# Mutating a minibinder against a phage ABA sandwich domain

The target was Phage ABA sandwich domain-containing protein.

Target sequence: MSDRELIRLAAKAAGVNGPQVQGFDGMVIGNERDGHIFWNPLKDNGDALRLAVDLRMEVYHGEDEGAAVYASYTNPSRAAIAYMIEYYDDINNMGDPYAATRRAIVRAAAQIGENNGN

Starting binder sequence: MIEELKEVTDKLGQRGNRKLIKLAYRLVGYAKKMQKLPNFDEEAFKKYASDAYDVVQRAVDSDPDDEEEIERLIEEMEKLAEKMKKYVEENQ

The predicted pose of the binder on its target:
Amino acid sequence: MSDRELIRLAAKAAGVNGPQVQGFDGMVIGNERDGHIFWNPLKDNGDALRLAVDLRMEVYHGEDEGAAVYASYTNPSRAAIAYMIEYYDDINNMGDPYAATRRAIVRAAAQIGENNGN
Amino acid sequence: MIEELKEVTDKLGQRGNRKLIKLAYRLVGYAKKMQKLPNFDEEAFKKYASDAYDVVQRAVDSDPDDEEEIERLIEEMEKLAEKMKKYVEENQ
């Protein structure tokens, strides 16, 4: 799943409305009257934190020399809390624990957005 | 072997048991540390990585309502994680 699609589904889960414009994976929020802001929880720590808080996610970092992080979502097919796991050394994260954390949150949110329907 | 272990751990994430998931993450972490040891022992790595894969796969396949099975899997994962931790510490 592309980063663009992940962000679109995460936005759906969070009730973030707005278009995705060419050349920007994130969402453009607002209207002509109130102005526009850019939303990209894969790249912006504040956007990711608000997303995790708004969706009531558990975010856990490994206890030993940490190499992974996980974020929770509800799995409706199993009626249970499930988790997305991101490894720091995954190619998408480049050894950056902040990038891994943002990606875990966005992937969990995207799963919620996908579950809310097509 | 590491990628296969990561894949089965991702499947375990869909199960929603926090303790099993935390233990599986530790197993992946220690397996990665074993690959980085200065005197990497391929036979030891294959043994531990295979044991980790097997217990995580059994956790994926387990009945989430079978509390005794889950507790046995937790105990097995804890013992394996401790063995791998000691191996890494002794071979640094």

All structures and effects on binding described here were computed, not measured.

## 1. R18Q, I21N and Y30W

The first variant combined R18Q, I21N and Y30W in the binder's helix 2, and it underperformed the starting design in silico. The mutations removed a positive charge, made a hydrophobic side chain polar and enlarged an aromatic ring. Neither design could be placed reliably on the target, so there were no contacts to explain the result. The starting design remained the running best.

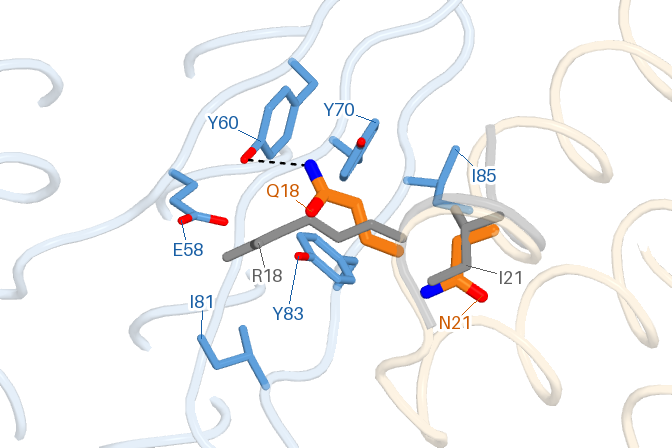
Binder mutations R18Q and I21N near target E58, Y60, Y70 and Y83, with old side chains gray, new ones orange and target residues blue. Here and below, any dashes link polar atoms that lie close in one sampled model; some don't hold up in repeat predictions, and the text doesn't count them.

## 2. Y25F

Y25F, in helix 2, raised predicted affinity. The binder now settled into a defined position, with F25 resting against target Y60, A68, V69, Y70 and I85. Phenylalanine is tyrosine without the hydroxyl, so a plausible reading is that this largely hydrophobic patch of strands had no good place for a buried polar group. This variant became the running best.

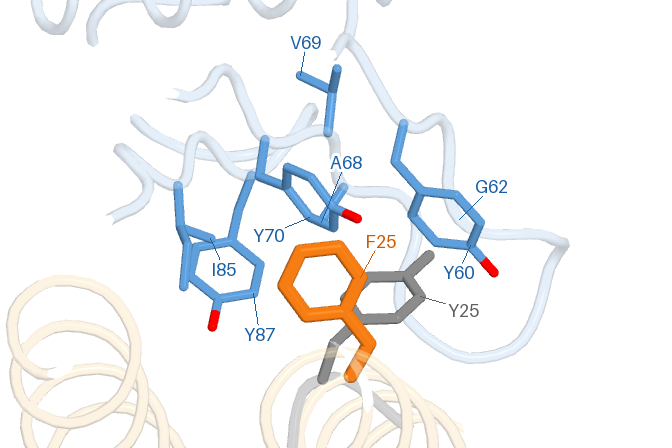
Binder mutation Y25F among target Y60, A68, V69, Y70 and I85.

## 3. Q14G and R18F

With Q14G in helix 1 and R18F in helix 2, predicted affinity fell sharply. Binder Q14 had only grazed the target, whereas R18 had formed a salt bridge with target E58. The variant no longer had a dependable binding mode. Losing that charge pair may have been responsible, but the two mutations were not separated here. Neither was kept.

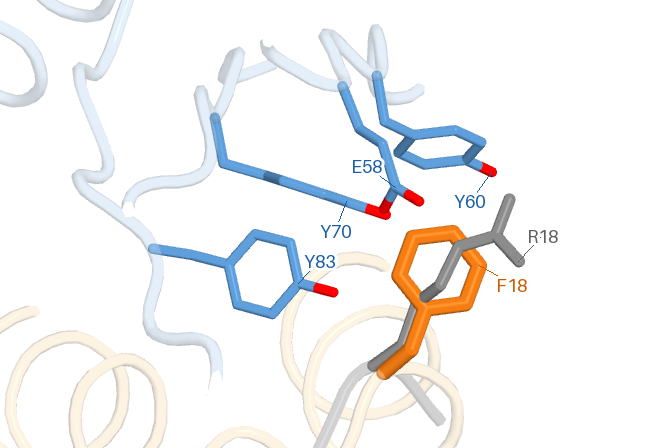
Binder mutation R18F beside target E58, Y60, Y70 and Y83.

## 4. K6V

The helix 1 mutation K6V underperformed the running best in silico. Binder K6 had lain against target Y87 and paired its charge with target D89; with valine, the binder's placement became uncertain. A short, uncharged side chain probably could not supply either the reach or the charge, and K6 stayed.

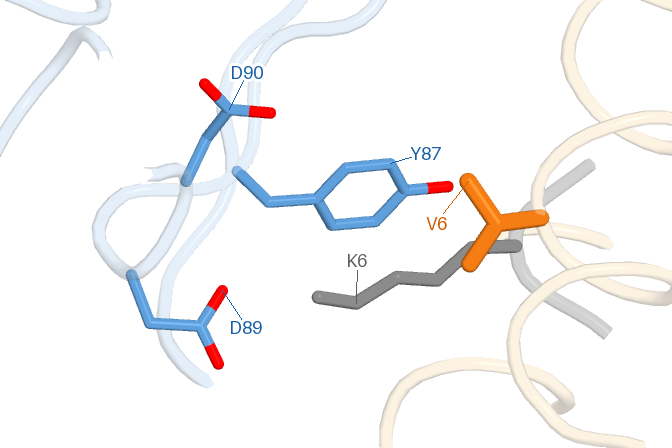
Binder mutation K6V with target Y87, D89 and D90.

## 5. T9V, Q14G and E71Q

T9V and Q14G in helix 1, together with E71Q in helix 4, raised predicted affinity. Binder position 9 brushed target I85 and Y87 both before and after. Position 14 went from several glancing contacts to one with target Y83, and position 71 had no lasting contact in either form.

These contacts did not explain the gain, although it made R18F the likelier culprit in variant 3. All three mutations joined Y25F in the running best.

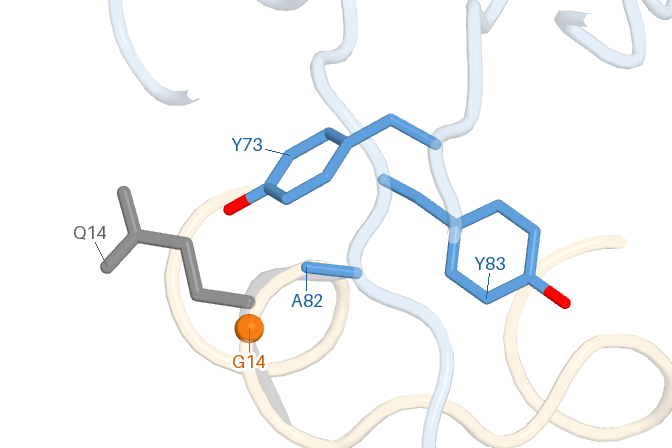
Binder mutation Q14G near target Y73, A82 and Y83.

## 6. G16L

G16L, in the loop between helices 1 and 2, lowered predicted affinity and was set aside. Glycine had skimmed target I81 and Y83, while leucine made similarly light contact with target S72, T74 and I81.

The binder also shifted. Its R18, F25 and K32 gained packing against target Y60, G66 and D89, respectively. However, it lost the K6 salt bridge to target D89, along with G13's backbone hydrogen bond and I21's packing, both with target Y83. The losses apparently outweighed the gains.

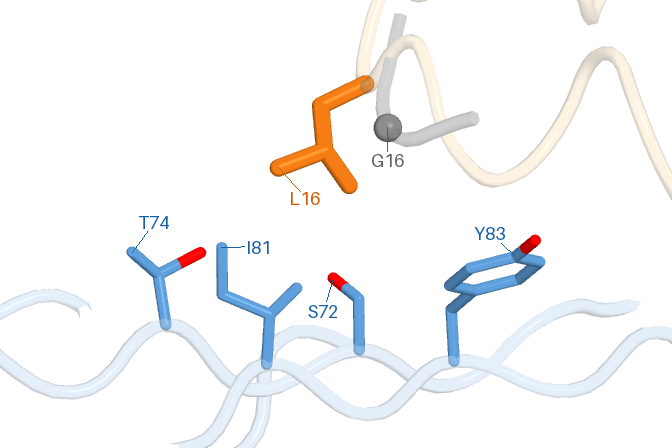
Binder mutation G16L alongside target S72, T74, I81 and Y83.

## 7. K22D

After K22D in helix 2, predicted affinity dropped steeply. Binder K22 had leaned on target Y60, whereas aspartate hydrogen-bonded to target Y70. Binder R18 picked up Y60, but F25 lost its packing with target Y60 and V69. A negative charge probably suited this acidic surface poorly, and it may have unsettled the neighbouring phenylalanine. Lysine was retained.

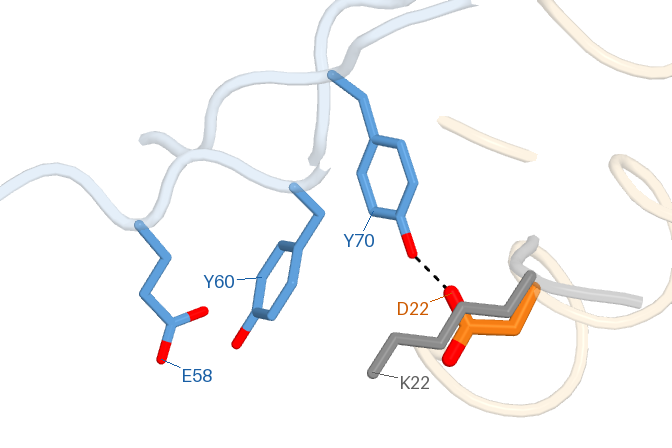
Binder mutation K22D with target E58, Y60 and Y70.

## 8. K22E

K22E, at the same position, underperformed by a wide margin in silico. Glutamate also traded packing on target Y60 for a hydrogen bond to target Y70, and binder F25 again lost Y60. New hydrogen bonds from binder G14 to target N75 and from binder R18 to target Y60 did not compensate. Since the longer acid failed too, charge seemed a likelier problem than length. The running best stood.

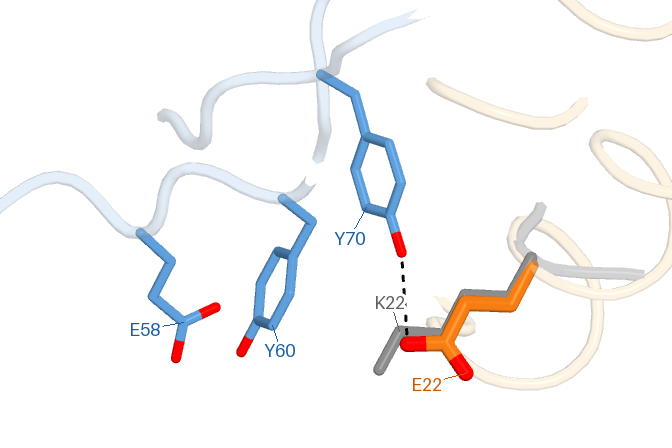
Binder mutation K22E with target E58, Y60 and Y70.

## 9. K11E and K22D

Pairing K11E in helix 1 with K22D produced a large fall in predicted affinity. Binder position 11 had no persistent target contact with either side chain. D22 both packed against target Y60 and hydrogen-bonded to target Y70, yet binder F25 lost target Y60 and V69. The resemblance to variant 7 suggested that K22D was enough to account for the result, and the pair was discarded.

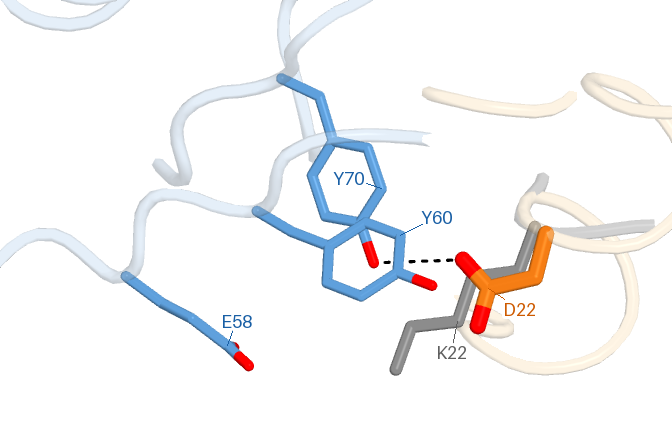
Binder mutation K22D near target E58, Y60 and Y70.

## 10. G16A

The loop mutation G16A sent predicted affinity far below that of the running best and was rejected. Alanine grazed target I81 and Y83 just as glycine had, so the contacts offered no explanation. Glycine allows backbone angles that other residues disfavor, which may have counted against both alanine and leucine in this version of the binder.

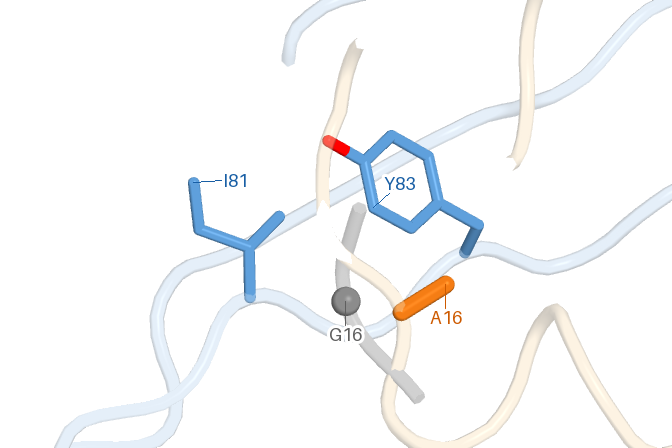
Binder mutation G16A next to target I81 and Y83.

## 11. D10H and G16L

D10H in helix 1, combined with G16L in the loop, outperformed the running best in silico. Binder D10 had only brushed target I85 and Y87, but H10 packed against target Y83 and M84 and made a backbone hydrogen bond to Y83. L16 sat against target T74 and I81, where glycine had made little contact.

The binder shifted and gave up the same interactions as in variant 6. This time its G13 and G14 gained backbone hydrogen bonds to target Y70 and Y83, respectively, and R18 gained packing on target Y60. Because G16L alone had lowered predicted affinity, histidine appeared to make the shifted arrangement worthwhile, although D10H was never tried by itself. Both mutations were carried forward.

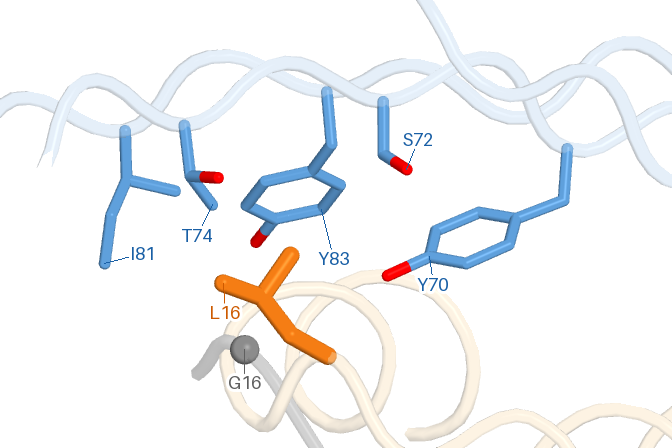
Binder mutation G16L among target Y70, T74, I81 and Y83.

## 12. R18H

R18H, in helix 2, left predicted affinity about the same. Arginine had formed a salt bridge with target E58 and lain against target Y60. Histidine hydrogen-bonded to E58 and packed against target E58, Y60 and Y70. A polar contact with added packing could apparently stand in for the charge pair. The running best kept R18.

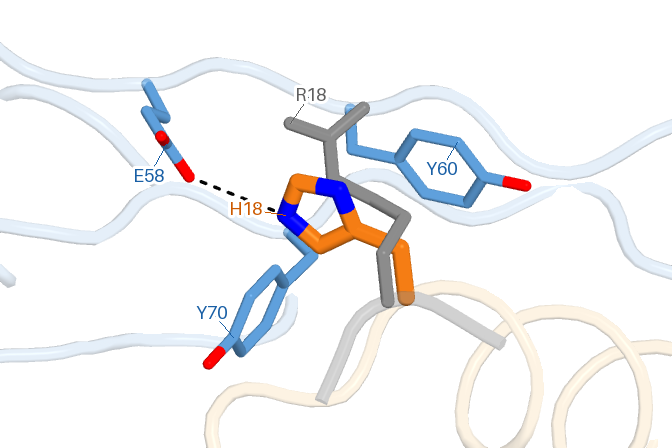
Binder mutation R18H beside target E58, Y60 and Y70.

## 13. R18F and K22D

The helix 2 pair R18F and K22D underperformed heavily in silico. Binder F18 rested on target Y60 and Y70 but could not keep the salt bridge to target E58. Binder K22 had by now been paired with target E63; D22 made hydrogen bonds there and at target Y60, but put a like charge close to E63. Binder F25 and K33 also lost some packing. Removing both salt bridges and adding repulsion likely explained the fall, and neither mutation was adopted.

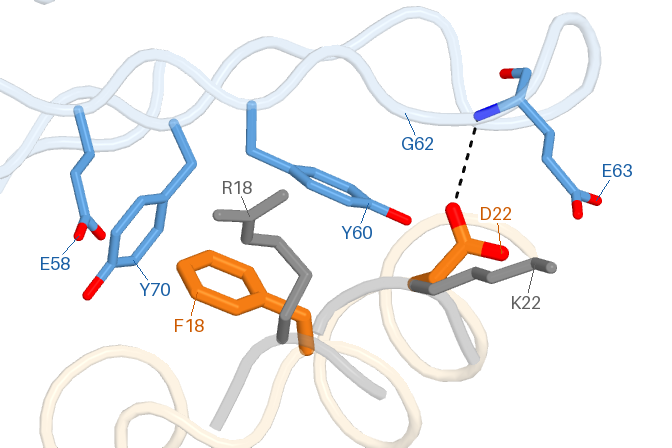
Binder mutations K22D and R18F with target E58, Y60, E63 and Y70.

## 14. H10V

With H10V in helix 1, predicted affinity fell. Valine kept the backbone hydrogen bond to target Y83 but packed against target I85 instead of Y83 and M84. Binder K6 regained its salt bridge to target D89, while binder L16 lost target T74, F25 lost target G66, and K33 lost its salt bridge to target E65. The histidine ring may have helped seat the wider interface, and it was retained.

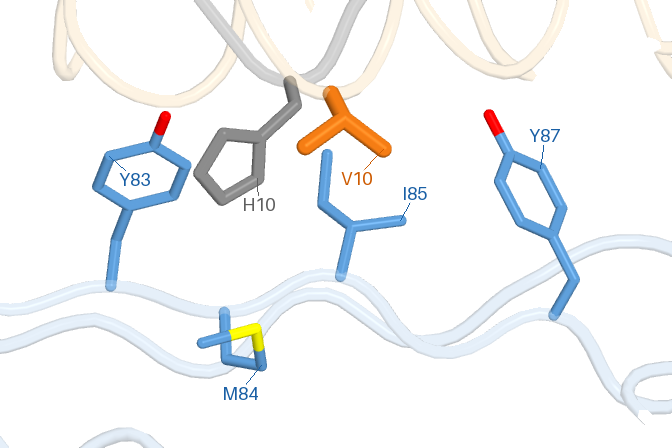
Binder mutation H10V near target Y83, M84, I85 and Y87.

## 15. R18L and G29H

R18L and G29H, both in helix 2, greatly reduced predicted affinity. Binder G29 had skimmed target E65 and G66, and H29 packed against and hydrogen-bonded to E65. L18, however, lost arginine's hold on target E58 and Y60. The salt bridge from binder K22 to target E63 also disappeared, as did interactions made by binder G14 and L16. Either the missing polar group or the added bulk could have been responsible, and both mutations were dropped.

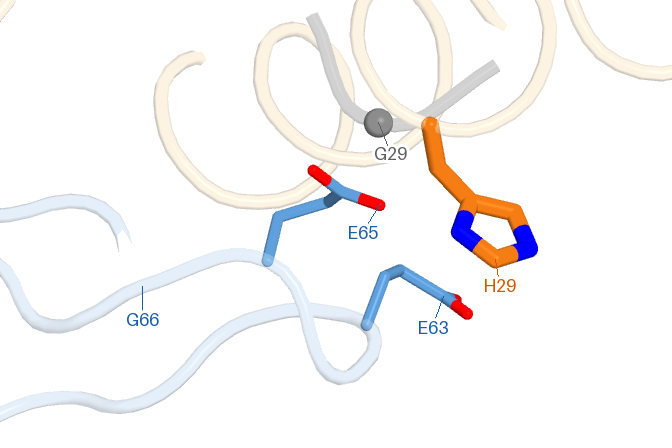
Binder mutation G29H alongside target E63, E65 and G66.

## 16. A81V

A81V, in the binder's helix 4, outperformed the running best in silico and was kept. Neither side chain made sustained contact with the target, so the interface did not explain the gain. Valine might have improved packing within the binder.

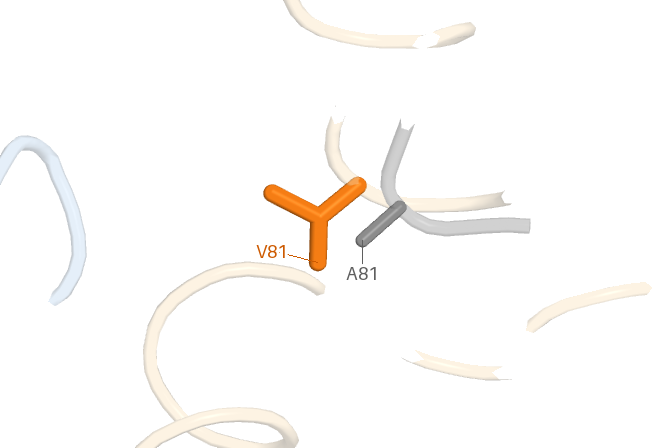
Binder mutation A81V, with no target residue close enough to be drawn.

## 17. K11E and S50G

When K11E in helix 1 was combined with S50G in helix 3, predicted affinity rose. Binder position 11 only grazed target Y83 before and after, and position 50 had no stable target contact. The contacts gave no reason for the improvement, and neither mutation could be credited alone. Both were kept.

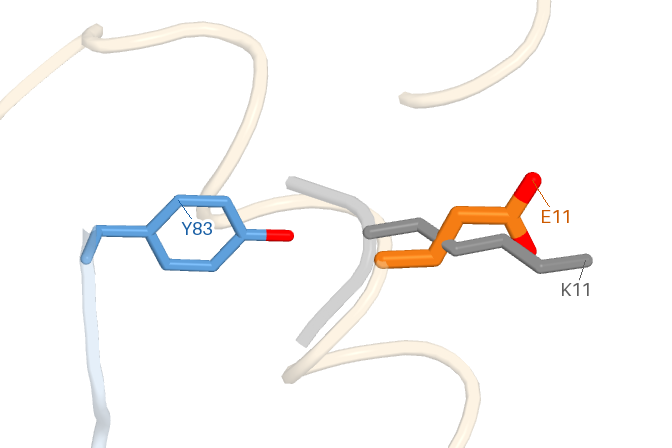
Binder mutation K11E near target Y83.

## The best design and what this target wants

Variant 17 was the overall best, carrying T9V, D10H, K11E, Q14G, G16L, Y25F, S50G, E71Q and A81V. It far outperformed the starting design in silico and had a confidently predicted interface.

Final binder sequence: MIEELKEVVHELGGRLNRKLIKLAFRLVGYAKKMQKLPNFDEEAFKKYAGDAYDVVQRAVDSDPDDEEEIQRLIEEMEKLVEKMKKYVEENQ

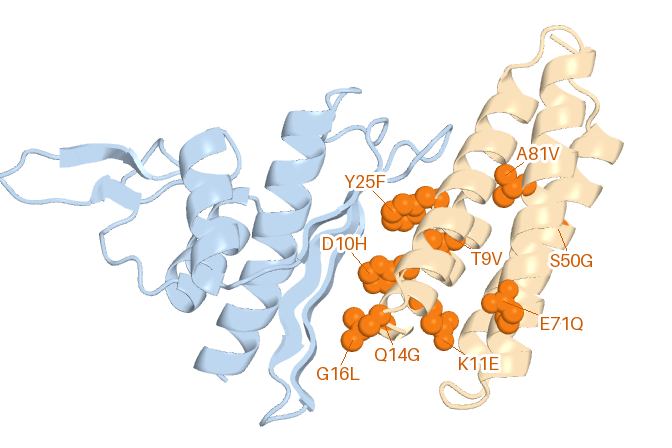
The whole final complex, with the target pale blue, the binder pale orange and side chains that differ from the start as orange spheres.

The predictions favored a hydrophobic anchor on the target's strands. Binder position 25 did better as phenylalanine than as tyrosine, ending up against target G62, G66, A68, V69, Y70 and I85. Beside it, binder I21 covered target Y60 and Y70, and binder V28 met target Y87.

Around that anchor, the predictions favored positive side chains facing the target's acids. Binder R18, K22, R26, K32 and K33 paired with target E58, E63, D64, D89 and E65, respectively, though the last three binder positions were never mutated. Binder Y30 added a hydrogen bond to target D64, and histidine was tolerated at position 18.

Along the binder's helix 1 and loop, the favored arrangement had K6 on target Y87, H10 on target Y83, and backbone hydrogen bonds from G13 and G14. Binder L16, on target T74, came out ahead only together with H10.

The predictions argued most clearly against an acid at binder position 22. They also disfavored valine at 6 or 10, replacing G16 on its own with alanine or leucine, and hydrophobic residues at 18, although those were only tried alongside other mutations.